Designing a minibinder against a DUF2116 family Zn-ribbon protein

The chemical problem at this site was how to cover a surface where greasy and charged side chains lie close together. The target, a DUF2116 family Zn-ribbon domain-containing protein from Aquiflexum, presented helical, strand and loop residues to a 68-residue minibinder. All structures and effects described here came from computation, not from experiment.

Target sequence: MNIDRKLCEYCGKLVYGRSDKRFCDDNCRSSLNNQRRIGDPKVVRNIMNYLKMNRNILEGIVEGGIEKVKVPKEKLNRLGYNFKYHTHTFTNWKGNSYTYCFDYGYLELDVDWLLVVRDSKDQSLRKDKKNQ

Starting binder: SEERRAEIRRRFFRAWREIERIFARNPDWYREFGGYFAYIYRMGLERGMAEEVLEFFEFMLELFKAIQ

Computed backbone of the complex, before any changes:
């Protein structure tokens, strides 16, 4: 309807002033922004929090200067690691596929064991890909 | 191919630009997660890993757009 261009985009009351004014006040603007965030804002935050928590779990396993540690997969389960989420995977020349949450990751050694690693510049570079 | 790599790079930089806009509008998210996304961006840019990280960027963008 043509008159809705003169109405507050959140509350629907008449808005007076400049033709580009969209809201009664900052409260209405903030409320609409909050309403749009409420739609499904927790999904993004939850996924980011799982990734951050996963990364911190791996960091805690790889203590002080050690670049890799072999651990049982059950240890990650007990620490609350969420295997559903990762940022990326990287397959090296030997065909080993690492799964990363940011700067820490793991390699599955077998069904029960993982190698937890800290990402390193030399470890992540593939010569063929870099040269292309 | 070079054409495929060029397309991946275009998508990578486009996705990063959109992420930057989202963080500009959501300072709490930038403060909380900006460094993590910047790390992934540097991997794509400096280590030639744009293809490996692009899915993450595009997935997160779809989620951000859904809550926009």
């Amino acid at each position: 309807m043509n008159i809705d261009r003169k109405l507050c985009e959140y509350c629907g009351k008449l808005v007076y002033g400049r033709s580009d004014k969209r809201f009664c006040d900052d409260n209405c603007r903030s409320s609409l922004n909050n309403q749009r965030r409420i739609g499904d804002p927790k999904v993004v935050r939850n996924i980011m929090n799982y990734l951050k928590m996963n990364r911190n779990i791996l960091e805690g396993i790889v203590e002080g200067g050690i670049e890799k540690v072999k651990v049982p997969k059950e240890k990650l389960n007990r620490l609350g690691y969420n295997f559903k989420y990762h940022t990326h995977t990287f397959t090296n020349w030997k065909g080993n596929s690492y799964t990363y949450c940011f700067d820490y990751g793991y390699l599955e050694l077998d069904v029960d064991w993982l190698l937890v690693v800290r990402d390193s510049k030399d470890q992540s570079l593939r010569k063929d890909k870099k040269n292309q | 191919s070079e054409e495929r790599r060029a397309e991946i790079r275009r998508r990578f930089f486009r996705a990063w630009r959109e992420i930057e806009r989202i963080f500009a509008r959501n300072p709490d998210w930038y403060r909380e997660f900006g460094g993590y996304f910047a790390y992934i961006y540097r991997m794509g840019l400096e280590r030639g890993m744009a293809e490996e990280v692009l899915e993450f960027f595009e997935f997160m963008l779809e989620l951000f757009k859904a809550i926009q």

The binder met the target through helices 2 and 3 and the loop between them. Each mutant was made from, and compared with, the best design so far, called the template. Changes always refer to binder residues.

Y39R+L63E, placed in the starting template, shifted predicted binding very unfavorably. In helix 2, Y39 had rested against target F102 and D103 and hydrogen-bonded to D119, while L63 in helix 3 had covered target V44. The mutant had no reliable pose. Putting charges at two packing positions may have been costly, but neither change could be blamed alone.

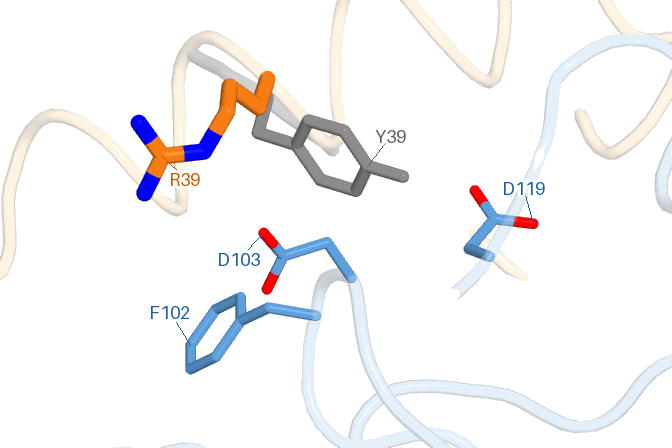
Y39R laid onto the earlier pose near target F102, D103 and D119, with the old side chain gray, the new one orange and target residues blue. Only one of the repeated predictions is pictured each time, with dashes for its possible hydrogen bonds; the discussion ignores those that don't recur across predictions.

In terms of predicted binding, F56Y was a large step backward. F56 in helix 3 had packed against target L51 and T87, and with tyrosine no trustworthy arrangement emerged. Only a hydroxyl had been added, which suggested a site with little room or no partner for a polar group.

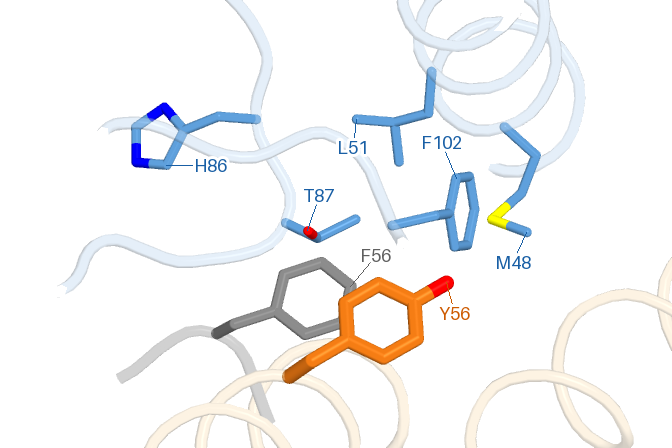
F56Y beside target M48, L51, H86, T87 and F102.

The binder carrying Y36V+E52A showed a large loss of predicted affinity. Y36 in helix 2 had lain against target K52 and F102, and E52 in helix 3 had formed a salt bridge with target R126. The mutant could not be placed with confidence. Losing a broad ring, a charge pair or both could have been responsible.

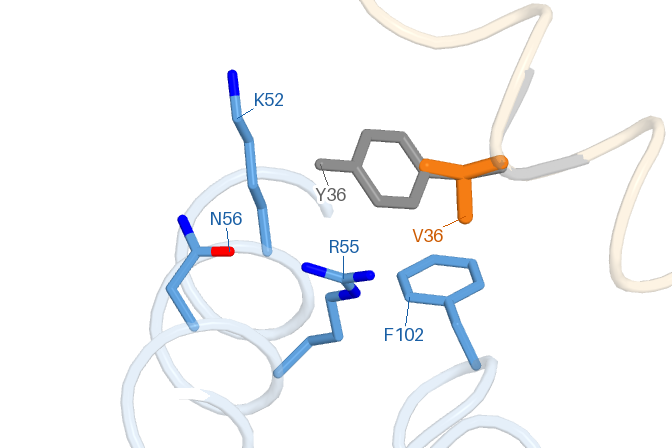
Y36V laid onto the earlier pose near target K52, R55 and F102.

With I40L, the binder was predicted to hold the target more tightly. Leucine at this helix 2 position touched target T87 and F102, just as isoleucine had, and binder V53 lost its contact with target H88. The contacts did not explain the gain, although leucine branches farther from the backbone and generally suits helices better. This mutant became the template.

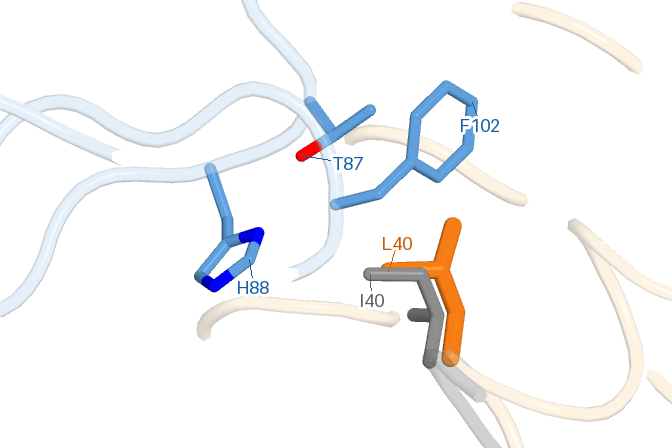
I40L beside target T87, H88 and F102.

The modelled interface of F59L was about as good as the template's. F59 in helix 3 had packed against target I47, whereas leucine made no lasting contact. That ring apparently contributed little, and the change was not kept.

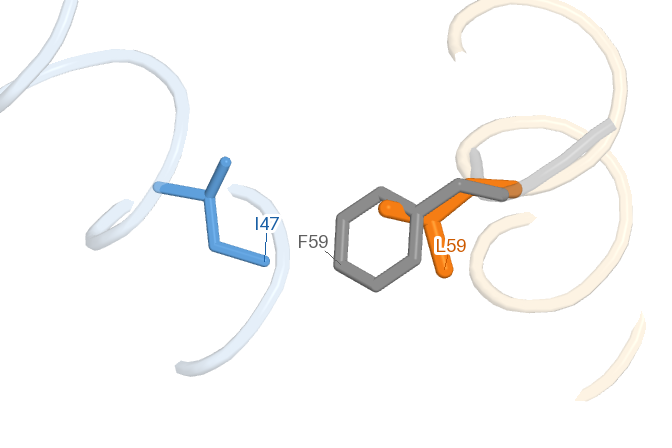
F59L beside target I47.

M43Q left predicted binding roughly where it was. Methionine in helix 2 had leaned on target H88; the more polar glutamine only grazed target D119, and binder R47 lost its packing on target K121. Those contacts seemed dispensable here, and methionine stayed.

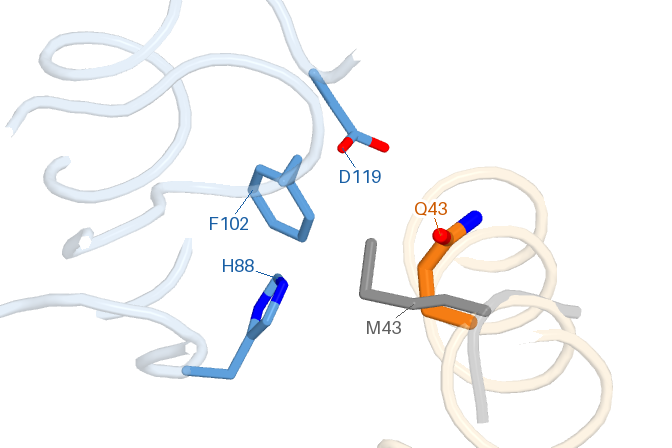
M43Q near target H88, F102 and D119.

For predicted binding, F33E+Y39L was a major setback. F33 in helix 2 had packed against target R45 and M48, and Y39 had held its contacts with F102, D103 and D119. No dependable pose remained. A carboxylate is a poor replacement for a ring beside methionine, but its effect could not be separated from that of the leucine.

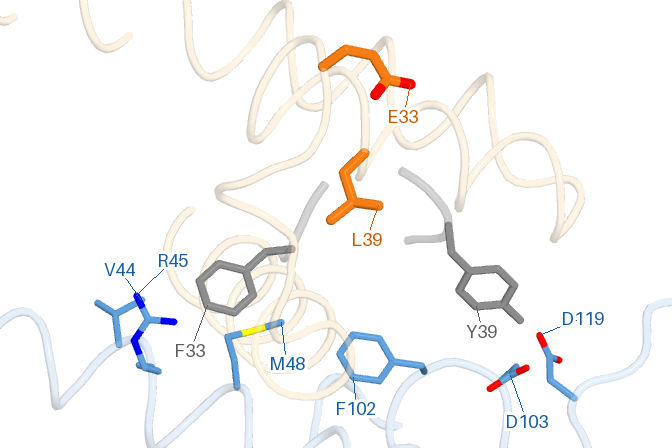
F33E+Y39L laid onto the earlier pose near target V44, R45, M48, F102, D103 and D119.

Compared with the template, E52D showed a loss of computed affinity. In this template, E52 only brushed target residues T87 through F90. Aspartate no longer reached F90, and binder I67 lost contact with target V44. Since the charge was preserved, shorter reach or aspartate's weaker preference for helices might have mattered.

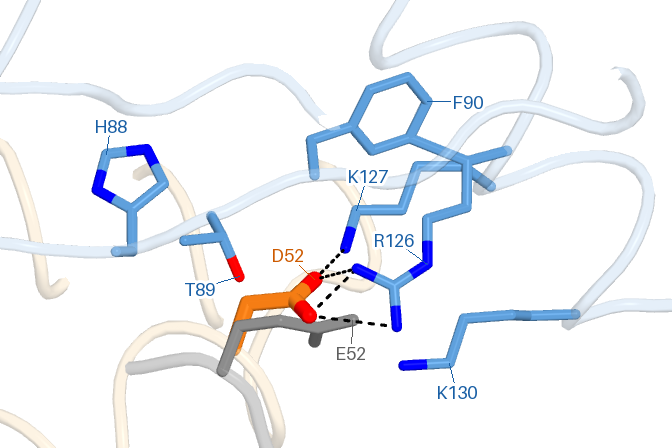
E52D near target H88, T89, F90 and R126.

M60N+F64L was predicted to bind far more loosely. These helix 3 positions had covered target M48 and V44, respectively, and the mutant yielded no convincing pose. Making one side chain polar and the other smaller plausibly weakened the hydrophobic seal over the target helix, though their separate costs were unknown.

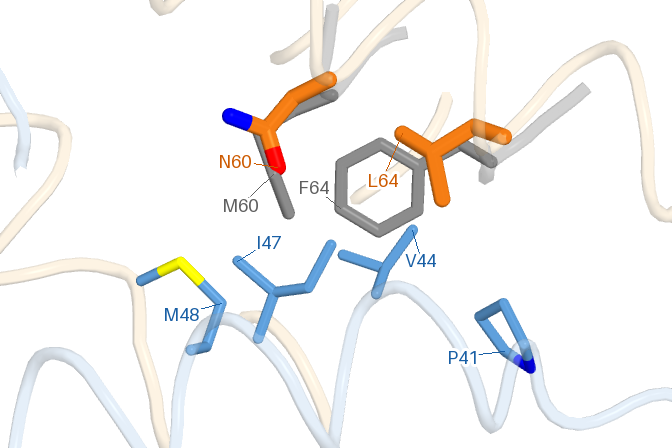
M60N+F64L near target P41, V44, I47 and M48.

The predicted interface for E52F was worse than the template's. Phenylalanine packed against target T89 and F90, which glutamate had only skimmed. Binder W29 and F33 gained contacts with target P41, and E32 with R45, but I67 again left V44. Added packing therefore did not ensure a gain. With aspartate also faring worse, the position seemed to prefer glutamate's combination of length and charge.

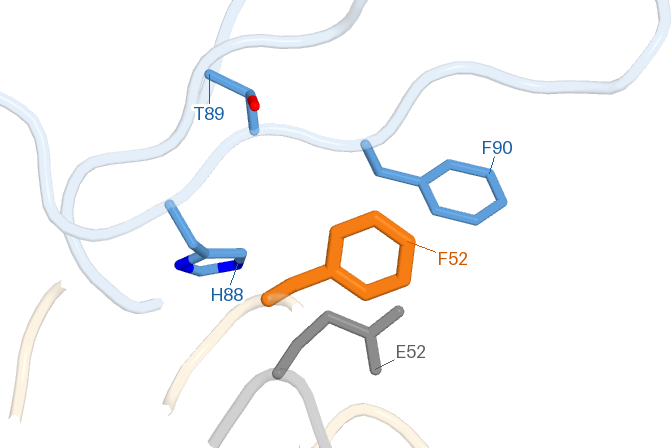
E52F beside target H88, T89 and F90.

F33Y+V53I shifted predicted binding favorably. The ring at position 33 went from target R45 and M48 to V44 and M48. In helix 3, isoleucine reached target H88, where the smaller valine had no steady contact. Meanwhile, binder E32 lost its salt bridge with R45, and M43 left H88. Better hydrophobic coverage may have outweighed those losses, but neither change was tested alone. Both entered the template.

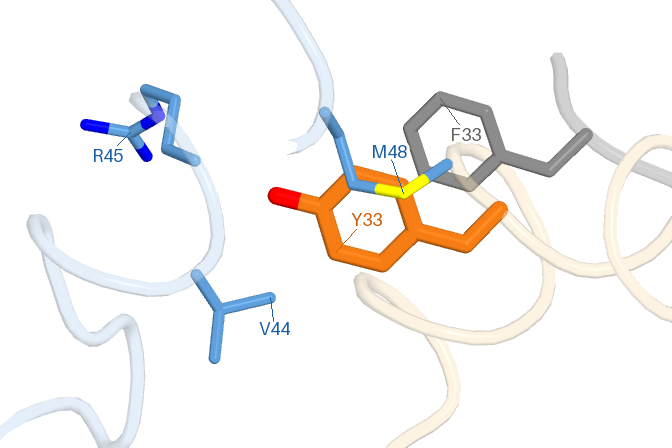
F33Y, one of the two changes, beside target V44, R45 and M48.

M43Q, tried in this new template, was neither a clear gain nor a clear loss in predicted binding. Methionine now only grazed target D119, and glutamine did the same. With so little contact, polarity apparently made little difference, and methionine was retained.

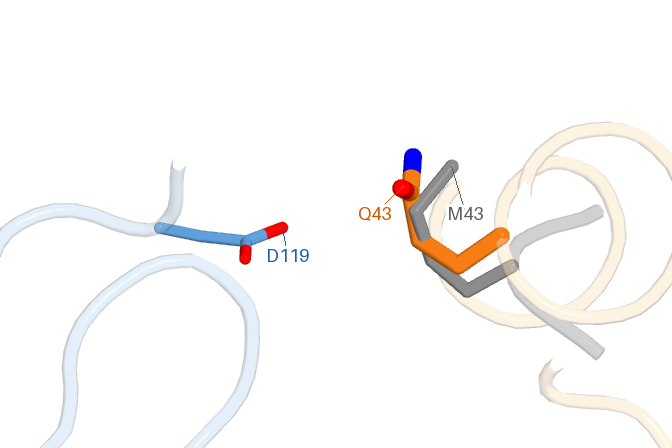
M43Q near target D119.

The binder carrying I67Q showed essentially no change in predicted affinity. Near the end of helix 3, isoleucine had packed against target P41 and V44. Glutamine kept V44 and hydrogen-bonded to the backbone of target D40. This looked like an even trade of packing for a polar contact, and it was not adopted.

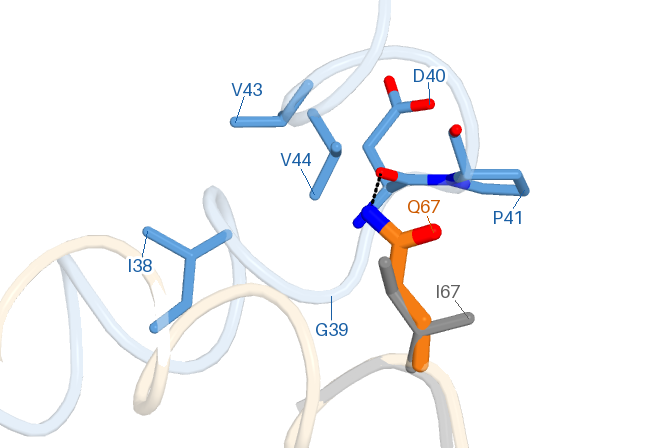
I67Q near target D40, P41 and V44, with the old binder laid onto the new pose.

With L40S, the binder was expected to hold the target more loosely. Leucine had packed against target T87 and F102, whereas serine scarcely reached F102. Binder F56 picked up a contact with F102, evidently without making up the difference. The small polar side chain probably left a hydrophobic space underfilled.

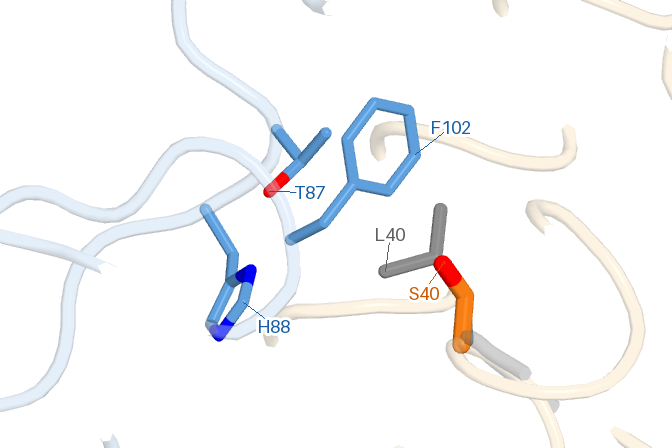
L40S near target T87, H88 and F102.

The modelled interface of F56I was much worse than the template's. Isoleucine lost the ring's contacts with target L51 and T87, the pose shifted, and binder L63 came away from target V43 and V44. Taken with F56Y, this suggested that the site needed both the flat shape and the nonpolar edge of phenylalanine.

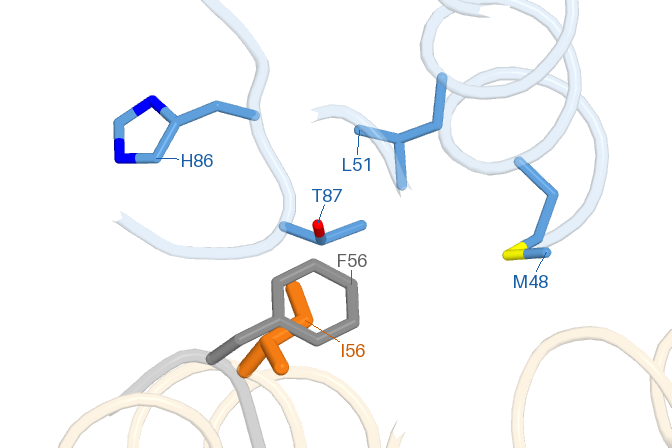
F56I near target M48, L51, H86 and T87.

Y39I moved predicted binding in a favorable direction. Tyrosine no longer hydrogen-bonded to target D119 in this template, and isoleucine preserved its packing on F102 and D103. Binder M43 gained contacts with target H88, Y100 and F102, perhaps because the smaller neighbor let it settle closer. The earlier arginine and leucine at position 39 had come with other changes, so they offered no clean comparison. Y39I was carried forward.

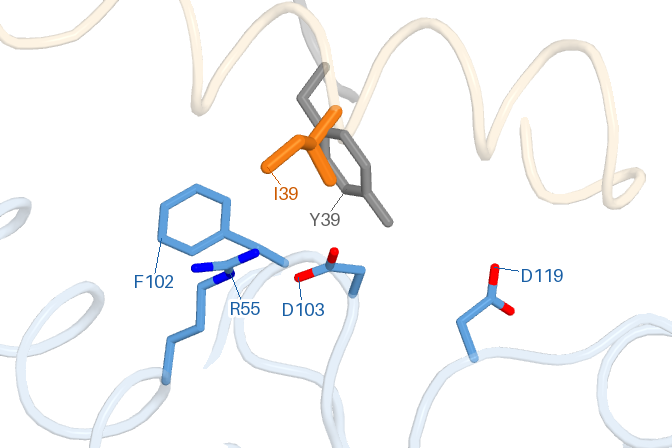
Y39I near target R55, F102, D103 and D119.

In predicted binding, M43L was about level with the template. Methionine now touched target H88, Y100, F102, D103 and D119, while leucine kept only D103 and D119. Shedding the aromatic contacts cost little, which cautioned against crediting them for the preceding gain. Methionine remained.

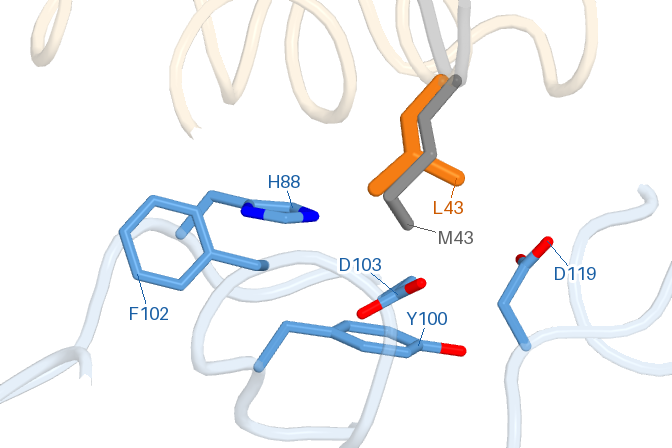
M43L near target H88, Y100, F102, D103 and D119.

Relative to the template, M49P showed little change in computed affinity. In the binder's loop, methionine had packed against target F90 and Y100, and proline instead met H88 and F90. Binder M43 lost Y100, and R47 lost K121. The loop seemed able to accommodate a rigid residue that still covered F90, but the change was not kept.

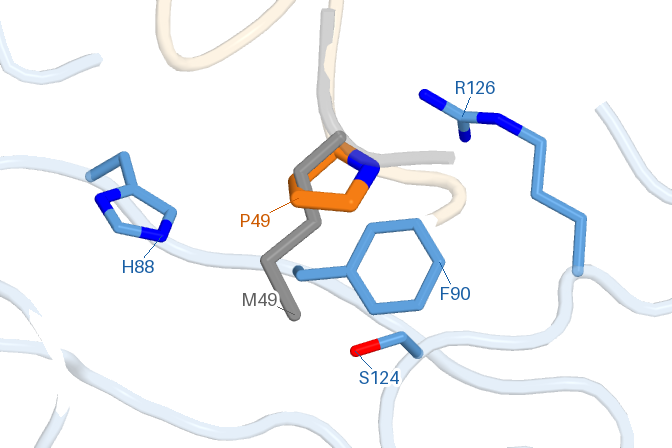
M49P near target H88, F90, S124 and R126, with the old binder laid onto the new pose.

I67K was predicted to bind much like the template. Lysine made no persistent contact where isoleucine had touched target P41 and V44. As with glutamine, the result suggested that packing at this helix end was optional, and isoleucine stayed.

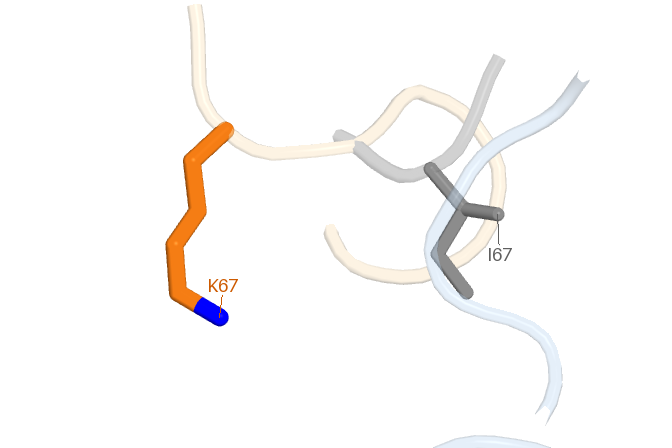
I67K with the old binder laid onto the new pose, and no target residue close enough to be drawn.

The best design overall carried F33Y+Y39I+I40L+V53I. Its predicted binding was far better than that of the starting binder, and its interface was modelled with confidence.

Final binder: SEERRAEIRRRFFRAWREIERIFARNPDWYREYGGYFAILYRMGLERGMAEEILEFFEFMLELFKAIQ

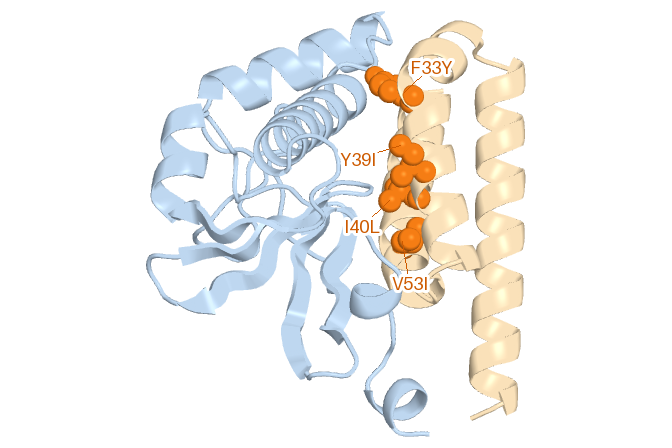
The final complex, with the target pale blue, the binder pale orange and the side chains that differ from the start as orange spheres.

For this target, the predictions favored well-fitted hydrophobic side chains bordered by charge pairs. The clearest preferences were phenylalanine at binder position 56, against target L51 and T87; leucine at 40, against T87 and F102; and isoleucine at 39, against F102 and D103. Glutamate was favored at 52, where it paired with target R126 in the final model, alongside salt bridges from binder R47 to target D119 and from binder E32 to target K52.

Evidence from paired changes, which was less direct, supported Y33 over target V44 and M48, I53 against H88, and keeping Y36, M60, L63 and F64 large and mostly nonpolar. Binder positions 43, 49, 59 and 67 tolerated the alternatives tried. The predictions argued against adding a hydroxyl or removing the ring at 56, putting a small polar residue at 40, replacing glutamate at 52 with a shorter or aromatic side chain, and combining changes that put charge or polarity onto the target's hydrophobic helix face.